# Fitting a minibinder to a RelE/ParE family toxin

This site on a bacterial type II toxin-antitoxin system RelE/ParE family toxin posed a mixed chemical problem. Leucine, valine and phenylalanine side chains lay among acidic and basic ones, so a 63-residue helical binder had to cover nonpolar surface while accommodating charges of both signs.

Target sequence: MSCIILKTRHFHRWARKAGLSDRALFHAVIEMSNGLIDADLGGGVVKKRIALPGQGKRGSTRTLLATNRDDRWIFVFGFEKHDRANVAVKELEALKLLAGDLLALNAAQISEALDSGNLLEVSDEACES

Starting binder: MTFEEFLDKFIDYLENRKSAEELKELRDELEKSEEKGISKEMLAHLIDAAIWLFEMREKEAAQ

This is the structural model for those sequences.
Amino acid sequence: MSCIILKTRHFHRWARKAGLSDRALFHAVIEMSNGLIDADLGGGVVKKRIALPGQGKRGSTRTLLATNRDDRWIFVFGFEKHDRANVAVKELEALKLLAGDLLALNAAQISEALDSGNLLEVSDEACES
Amino acid sequence: MTFEEFLDKFIDYLENRKSAEELKELRDELEKSEEKGISKEMLAHLIDAAIWLFEMREKEAAQ
């Protein structure tokens, strides 16, 4: 079974600044695939809390993903708890529309997005057969 | 233009399949605006993602 774990370019930049590694992202997807999500926001959008390494229990991030809950997981946006408490209703509406477009990409389109750097793979070899 | 007005336009552009060029214009207006903070950052990121999606769709439609 293959799965595709992706992140947008902006999420990648944010994750690097926040200190959130690909390994942590990959582990979060494994948890979500086992049903451990923090919120189902509808429209293919889920929220997952991921702890920051090195600061123990003090640092946590909130990440928003577009996913079909199966073989496609795309990290789109992240924020830290102290920066904002939640996503406003209209922000979520926009995110759901974008998630629909992201989840509708076919394999050729995903390959093009990877080639251009607009999407990046979360690479920790967990999807190896 | 207020943050709510930017967000309303972005949603309209997504729902009505406006062009990538129109999204780029909206993105530029957001950057020049007096809006600041994490909400502006989120909207900017979402618009940037929409731009490349629309560009890819337009490239395919031209083939």

All structures and effects described here were model predictions, and none was tested by experiment. Each step made several changes to the incumbent, the best binder up to that point.

## The leucine patch and its borders

Step 1 made Arg17Lys + Ser39Ala + Leu46Tyr, which, per the model, probably did not alter affinity. Tyr46 reached target Val76 and Leu95, where leucine had met only Leu98. Lys17 formed a salt bridge with target Asp101 as binder Arg57 lost its own, and Ala39 gave up a hydrogen bond to target Glu91. Gains and losses may have cancelled, and the starting design stayed.

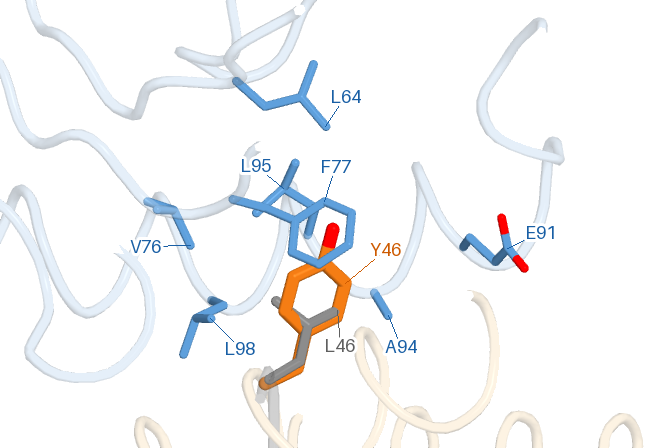
Leu46Tyr near target Val76, Leu95 and Leu98, with the old side chain gray, the new one orange and target residues blue. Each close-up shows one of several predicted models, with close polar atoms joined by dashes; the description keeps to bonds found in a majority of the models.

In step 2, Ile11Val + Leu53Tyr + Arg57Phe appeared to leave the modelled binder worse at binding. Val11 kept target Ala94 but lost Lys90 and Glu93. Tyr53 traded target Leu98 and Leu102 for Asp101, with which Phe57 could not form arginine's salt bridge. Poorer packing was a plausible cause, and the set was dropped.

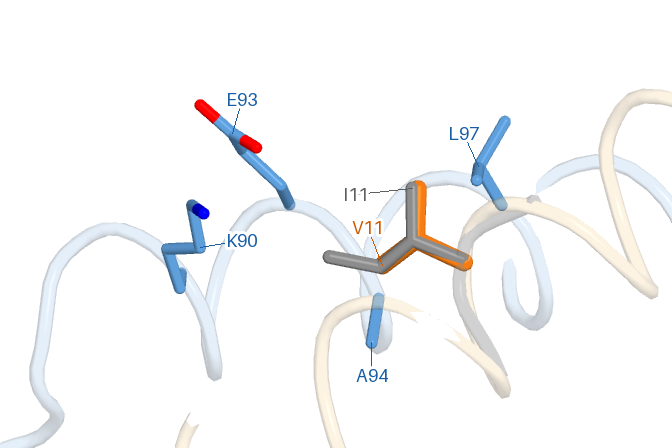
Ile11Val beside target Lys90, Glu93 and Ala94.

Step 3's changes, Glu4His + Leu53Trp + Lys59Gln, greatly reduced predicted affinity and were discarded. His4 and Gln59 surrendered salt bridges to target Lys90 and Glu112. Trp53 lay against target Asp101 instead of Leu98, Leu102 and Leu105, suggesting that the ring fitted poorly among those leucines.

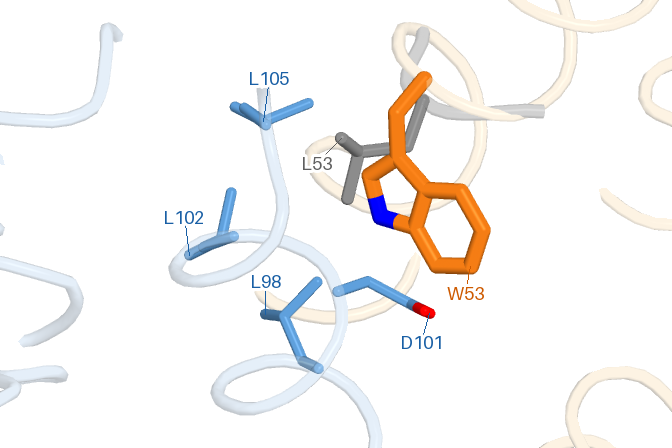
Leu53Trp with target Leu98, Asp101, Leu102 and Leu105.

Step 4 brought Asp8Glu + Met42Phe + Asp48Glu, and by the model affinity was probably unchanged. Phe42 covered target Phe77, Val87 and Glu91, as methionine had. Glu8 and Glu48 touched target Lys90 and His10, respectively, but without the shorter acids' salt bridge and hydrogen bond. The incumbent remained.

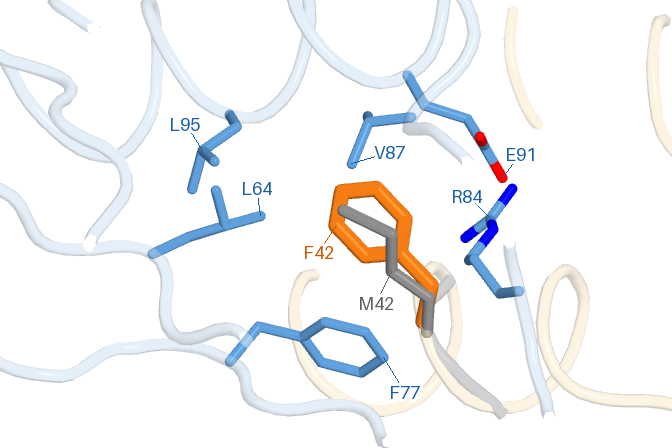
Met42Phe near target Phe77, Val87 and Glu91.

With Leu7Gln + Leu46Phe + Trp52Phe in step 5, the binder seemed no better or worse at binding in this model. Phe46 added target Val76 and Leu95, while Gln7 lost target Glu91. Tryptophan had spanned target Leu102, Leu105, Ala113, Asn118 and Leu119, of which Phe52 kept only Asn118. That broad contact was perhaps dispensable, but nothing was carried forward.

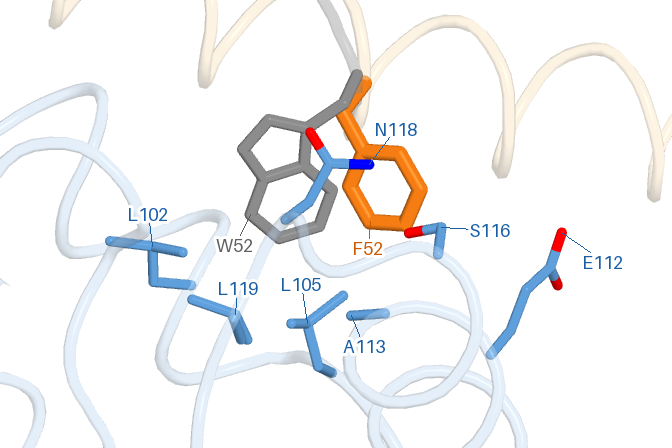
Trp52Phe with target Leu102, Leu105, Asn118 and Leu119.

Step 6's Leu14Lys + Ser39Asp + Leu46Val reduced computed affinity and was dropped. Lys14 and Asp39 gained salt bridges to target Asp101 and Arg84, but Asp39 put an acid beside target Glu91, serine's former hydrogen-bond partner. The short Val46 lost target Leu98, and binder Glu4 lost its bridge to target Lys90. These costs may have outweighed the new pairs.

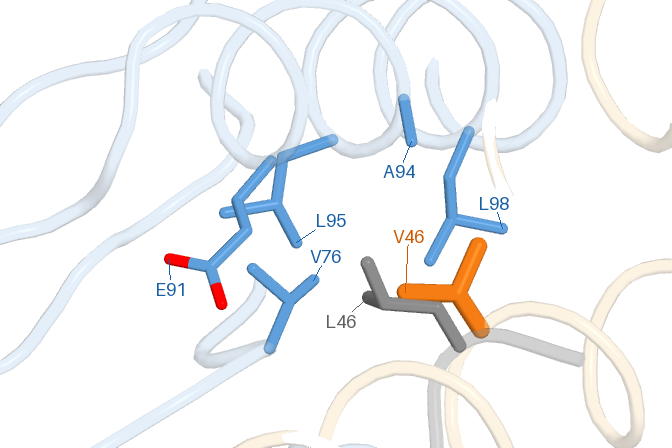
Leu46Val near target Ala94, Leu95 and Leu98.

## The target's strands and charged rim

Step 7 made Glu15Lys + His45Gln + Leu46Phe, which, per the model, probably boosted affinity. Lys15 turned a like-charge encounter with target Glu93 into a salt bridge. Gln45 kept target His10 and added Phe77, while Phe46 extended from target Leu98 to Phe77 and Leu95. Charge reversal was an attractive explanation, though it was not isolated. This design became the incumbent.

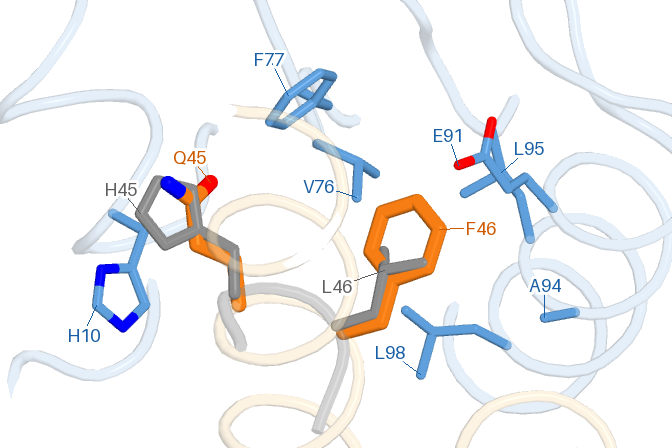
Leu46Phe and His45Gln with target His10, Phe77, Leu95 and Leu98.

In step 8, Glu4Asp + Leu7Gln + Ala49Ile + Lys59Arg appeared to leave the modelled binder better at binding. Ile49 met target Thr8 where alanine had met Leu98, and Arg59 paired with target Glu112, which lysine by then only grazed. These gains may have outweighed Asp4 loosening from target Lys90 and Gln7 losing target Glu91. All four changes were kept.

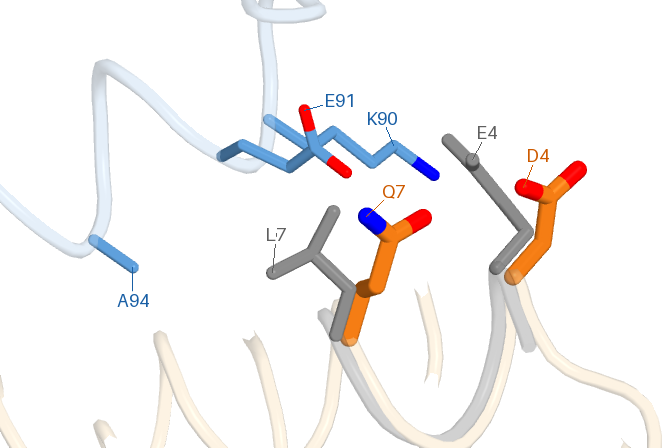
Leu7Gln and Glu4Asp beside target Lys90 and Glu91.

Step 9's Phe10Trp + Ile11Arg + Met42Val sharply reduced predicted affinity and was discarded. Binder Trp10 gained a hydrogen bond to the backbone of target Ala94, and Val42 retained methionine's partners. However, Arg11 left target Lys90, Glu93 and Ala94 for Leu97, and binder Asp8 and Lys15 lost their salt bridges, suggesting a disturbed fit along the first helix.

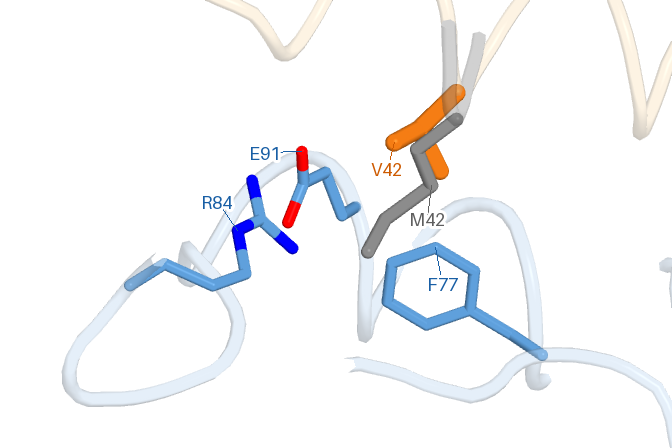
Met42Val with target Phe77, Arg84 and Glu91.

Step 10 introduced Asp8Pro + Asp48Leu + Leu53Asn + Glu60Gly, which, by the model, probably lowered affinity greatly. Pro8 lost the salt bridge to target Lys90, Leu48 and Gly60 lost hydrogen bonds to target His10 and Gln109, and polar Asn53 withdrew from target Leu102 and Leu105. Proline and glycine may also have weakened the helices. The incumbent stood.

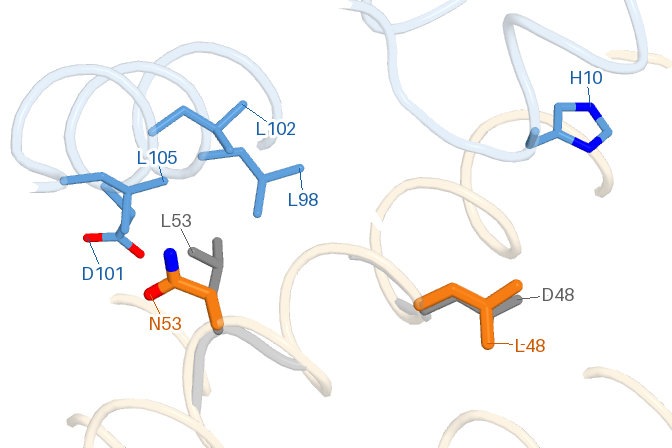
Leu53Asn and Asp48Leu with target His10, Leu102 and Leu105.

## Both ends of the binding face

After Phe3Ile + Trp52Met + Phe54Gln in step 11, the binder seemed better at binding in this model and became the incumbent. Met52 kept only target Asn118 and Leu119 from tryptophan's wider footprint, and neither Ile3 nor Gln54 made lasting contact. Elsewhere, binder Asp8, Leu14 and Ile49 gained packing against target Lys90, Ala94 and Leu98. The helices may have settled more closely, since the changed residues' own contacts did not explain the gain.

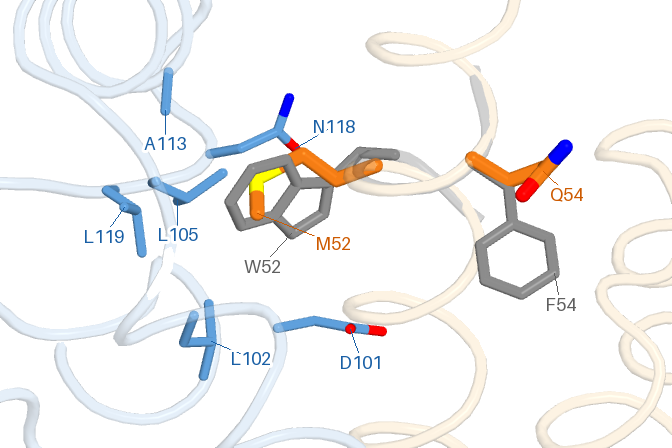
Trp52Met and Phe54Gln with target Asp101, Asn118 and Leu119.

Step 12's Asp4Gln + Arg17Tyr + Met42Glu reduced computed affinity and was dropped. Gln4 and Tyr17 removed this incumbent's salt bridges from those positions to target Lys90 and Asp101. Glu42 paired with target Arg84 but sat against Phe77 and Glu91, probably an uncomfortable place for an acid.

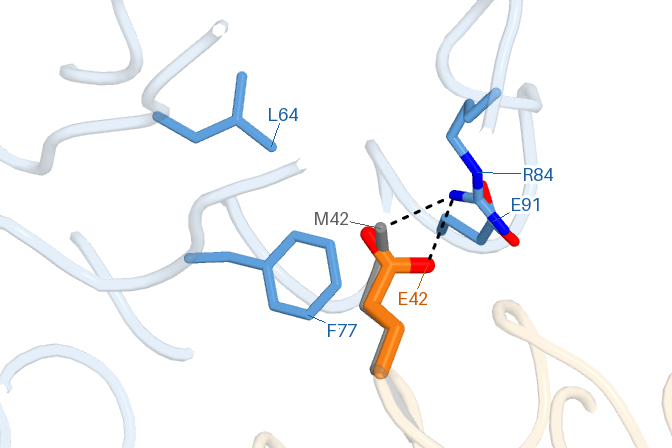
Met42Glu near target Phe77, Arg84 and Glu91.

Step 13 made Phe10Ser + Ile11Trp + Ala50Leu, and per the model affinity probably fell steeply. Binder Ser10 lost target Ala94, and bulky Trp11 traded target Lys90 for Leu97. Binder Asp4, Gln7 and Asp8 each lost an interaction with that lysine, again suggesting a poorly seated first helix. Leu50, like alanine, only brushed target Leu98. None was retained.

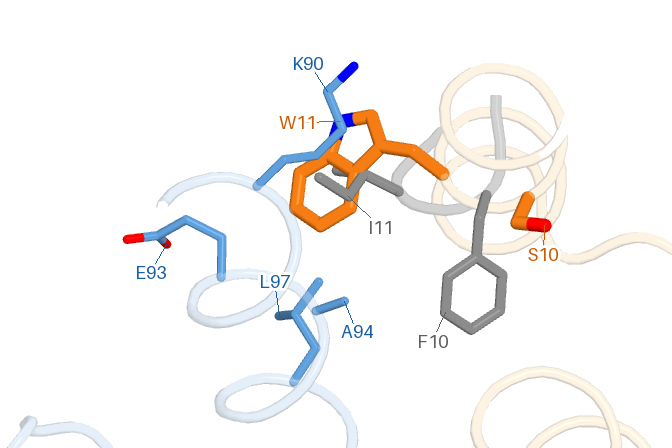
Ile11Trp and Phe10Ser beside target Lys90, Glu93, Ala94 and Leu97.

In step 14, Lys15Leu + Met56Tyr + Arg57Asn appeared to leave the modelled binder worse at binding. Tyr56 moved from target Gln109 to Glu112 and Ala113, hydrogen bonding to the latter's backbone. This apparently did not repay the salt bridges to target Glu93 and Asp101 that Leu15 and Asn57 gave up, and the incumbent stayed.

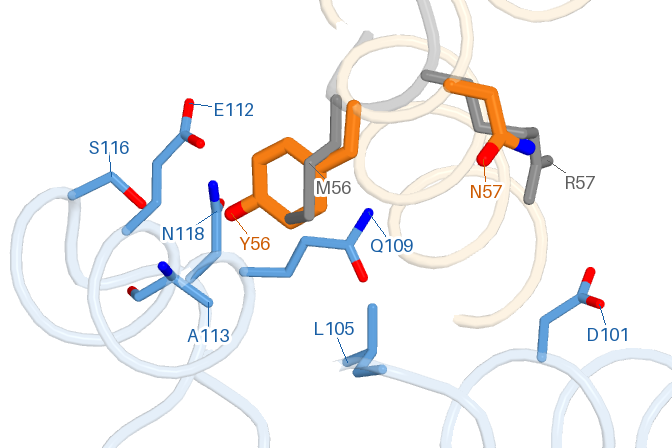
Met56Tyr and Arg57Asn with target Asp101, Gln109, Glu112 and Ala113.

Step 15's Leu14Phe + Met42Leu + Met56His greatly reduced predicted affinity and was discarded. Phe14 exchanged target Ala94 for Asp101, Leu42 kept target Phe77 and Glu91, and His56 left target Gln109 to hydrogen bond with Glu112. Binder Phe46 and Met52 lost target Val76 and Leu119, although Phe46 gained other neighbours. The contacts did not readily explain so large a fall.

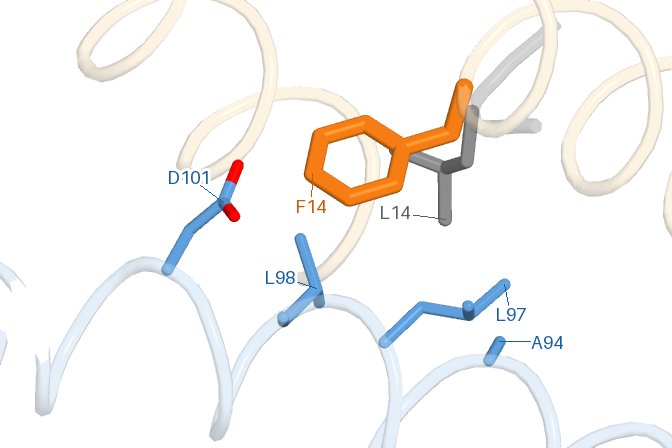
Leu14Phe near target Ala94, Leu97, Leu98 and Asp101.

## The central patch and outer salt bridges

Step 16 brought Gln7Leu + Ile38Gly + Phe46Leu, which, per the model, probably left affinity unchanged. Leu7 regained target Glu91, and Gly38 replaced packing against target Phe77 and Arg84 with a backbone hydrogen bond to that arginine. Leu46 lost target Val76 and Leu95 but held Leu98, suggesting that a ring was optional here. The incumbent remained.

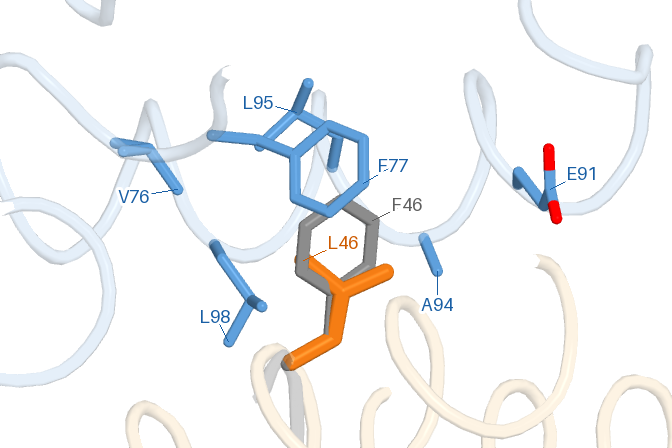
Phe46Leu with target Val76, Leu95 and Leu98.

With Asp8Ser + Glu21Lys + Arg57Ala in step 17, the modelled binder seemed no better or worse at binding. Ser8 replaced a salt bridge to target Lys90 with a hydrogen bond, and binder position 21 stayed off the interface. Ala57 lost the bridge to target Asp101, which perhaps had contributed little. These changes were not adopted.

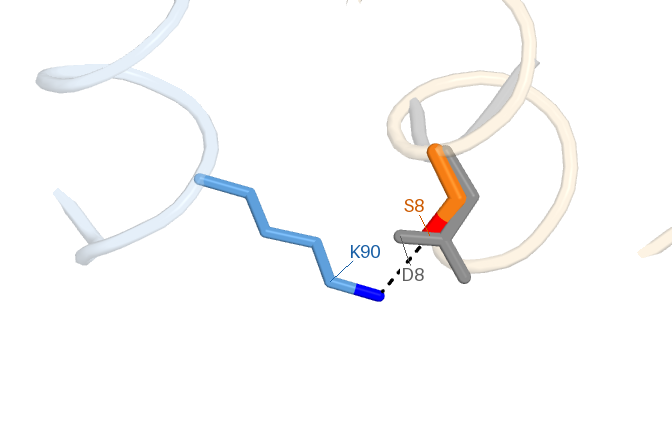
Asp8Ser beside target Lys90.

## The whole interface

The best design came from step 11 and was predicted to bind far better than the start. It carried Phe3Ile + Glu4Asp + Leu7Gln + Glu15Lys + His45Gln + Leu46Phe + Ala49Ile + Trp52Met + Phe54Gln + Lys59Arg.

Final binder: MTIDEFQDKFIDYLKNRKSAEELKELRDELEKSEEKGISKEMLAQFIDIAIMLQEMREREAAQ

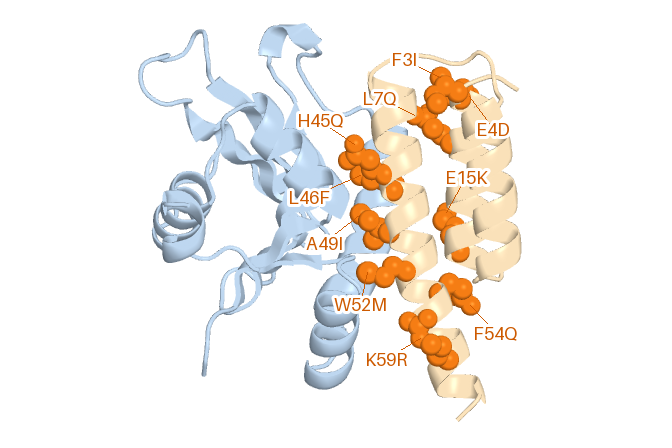
The final complex, with the target pale blue, the binder pale orange and side chains that differ from the start as orange spheres.

Because changes came in groups, preferences at single positions remained inferences. On the binder's first helix, the predictions favored nonpolar Phe10, Ile11 and Leu14 around target Ala94. On its third helix, they favored methionine or phenylalanine at 42 against target Phe77, leucine or an aromatic ring at 46 against target Leu98, and aliphatic Ile49 and Leu53 around target Leu102. Flexible methionines suited binder positions 52 and 56.

At the rim, the favored designs paired binder Lys15 with target Glu93, Arg59 with target Glu112, and first-helix acids with target Lys90. They also kept hydrogen bonds from binder Asp48 and Glu60 to target His10 and Gln109. The predictions disfavored sets that replaced binder Phe10, Ile11, Leu14 or Leu53, shortened position 46 to valine, placed acids near target Glu91, or removed several polar pairings at once.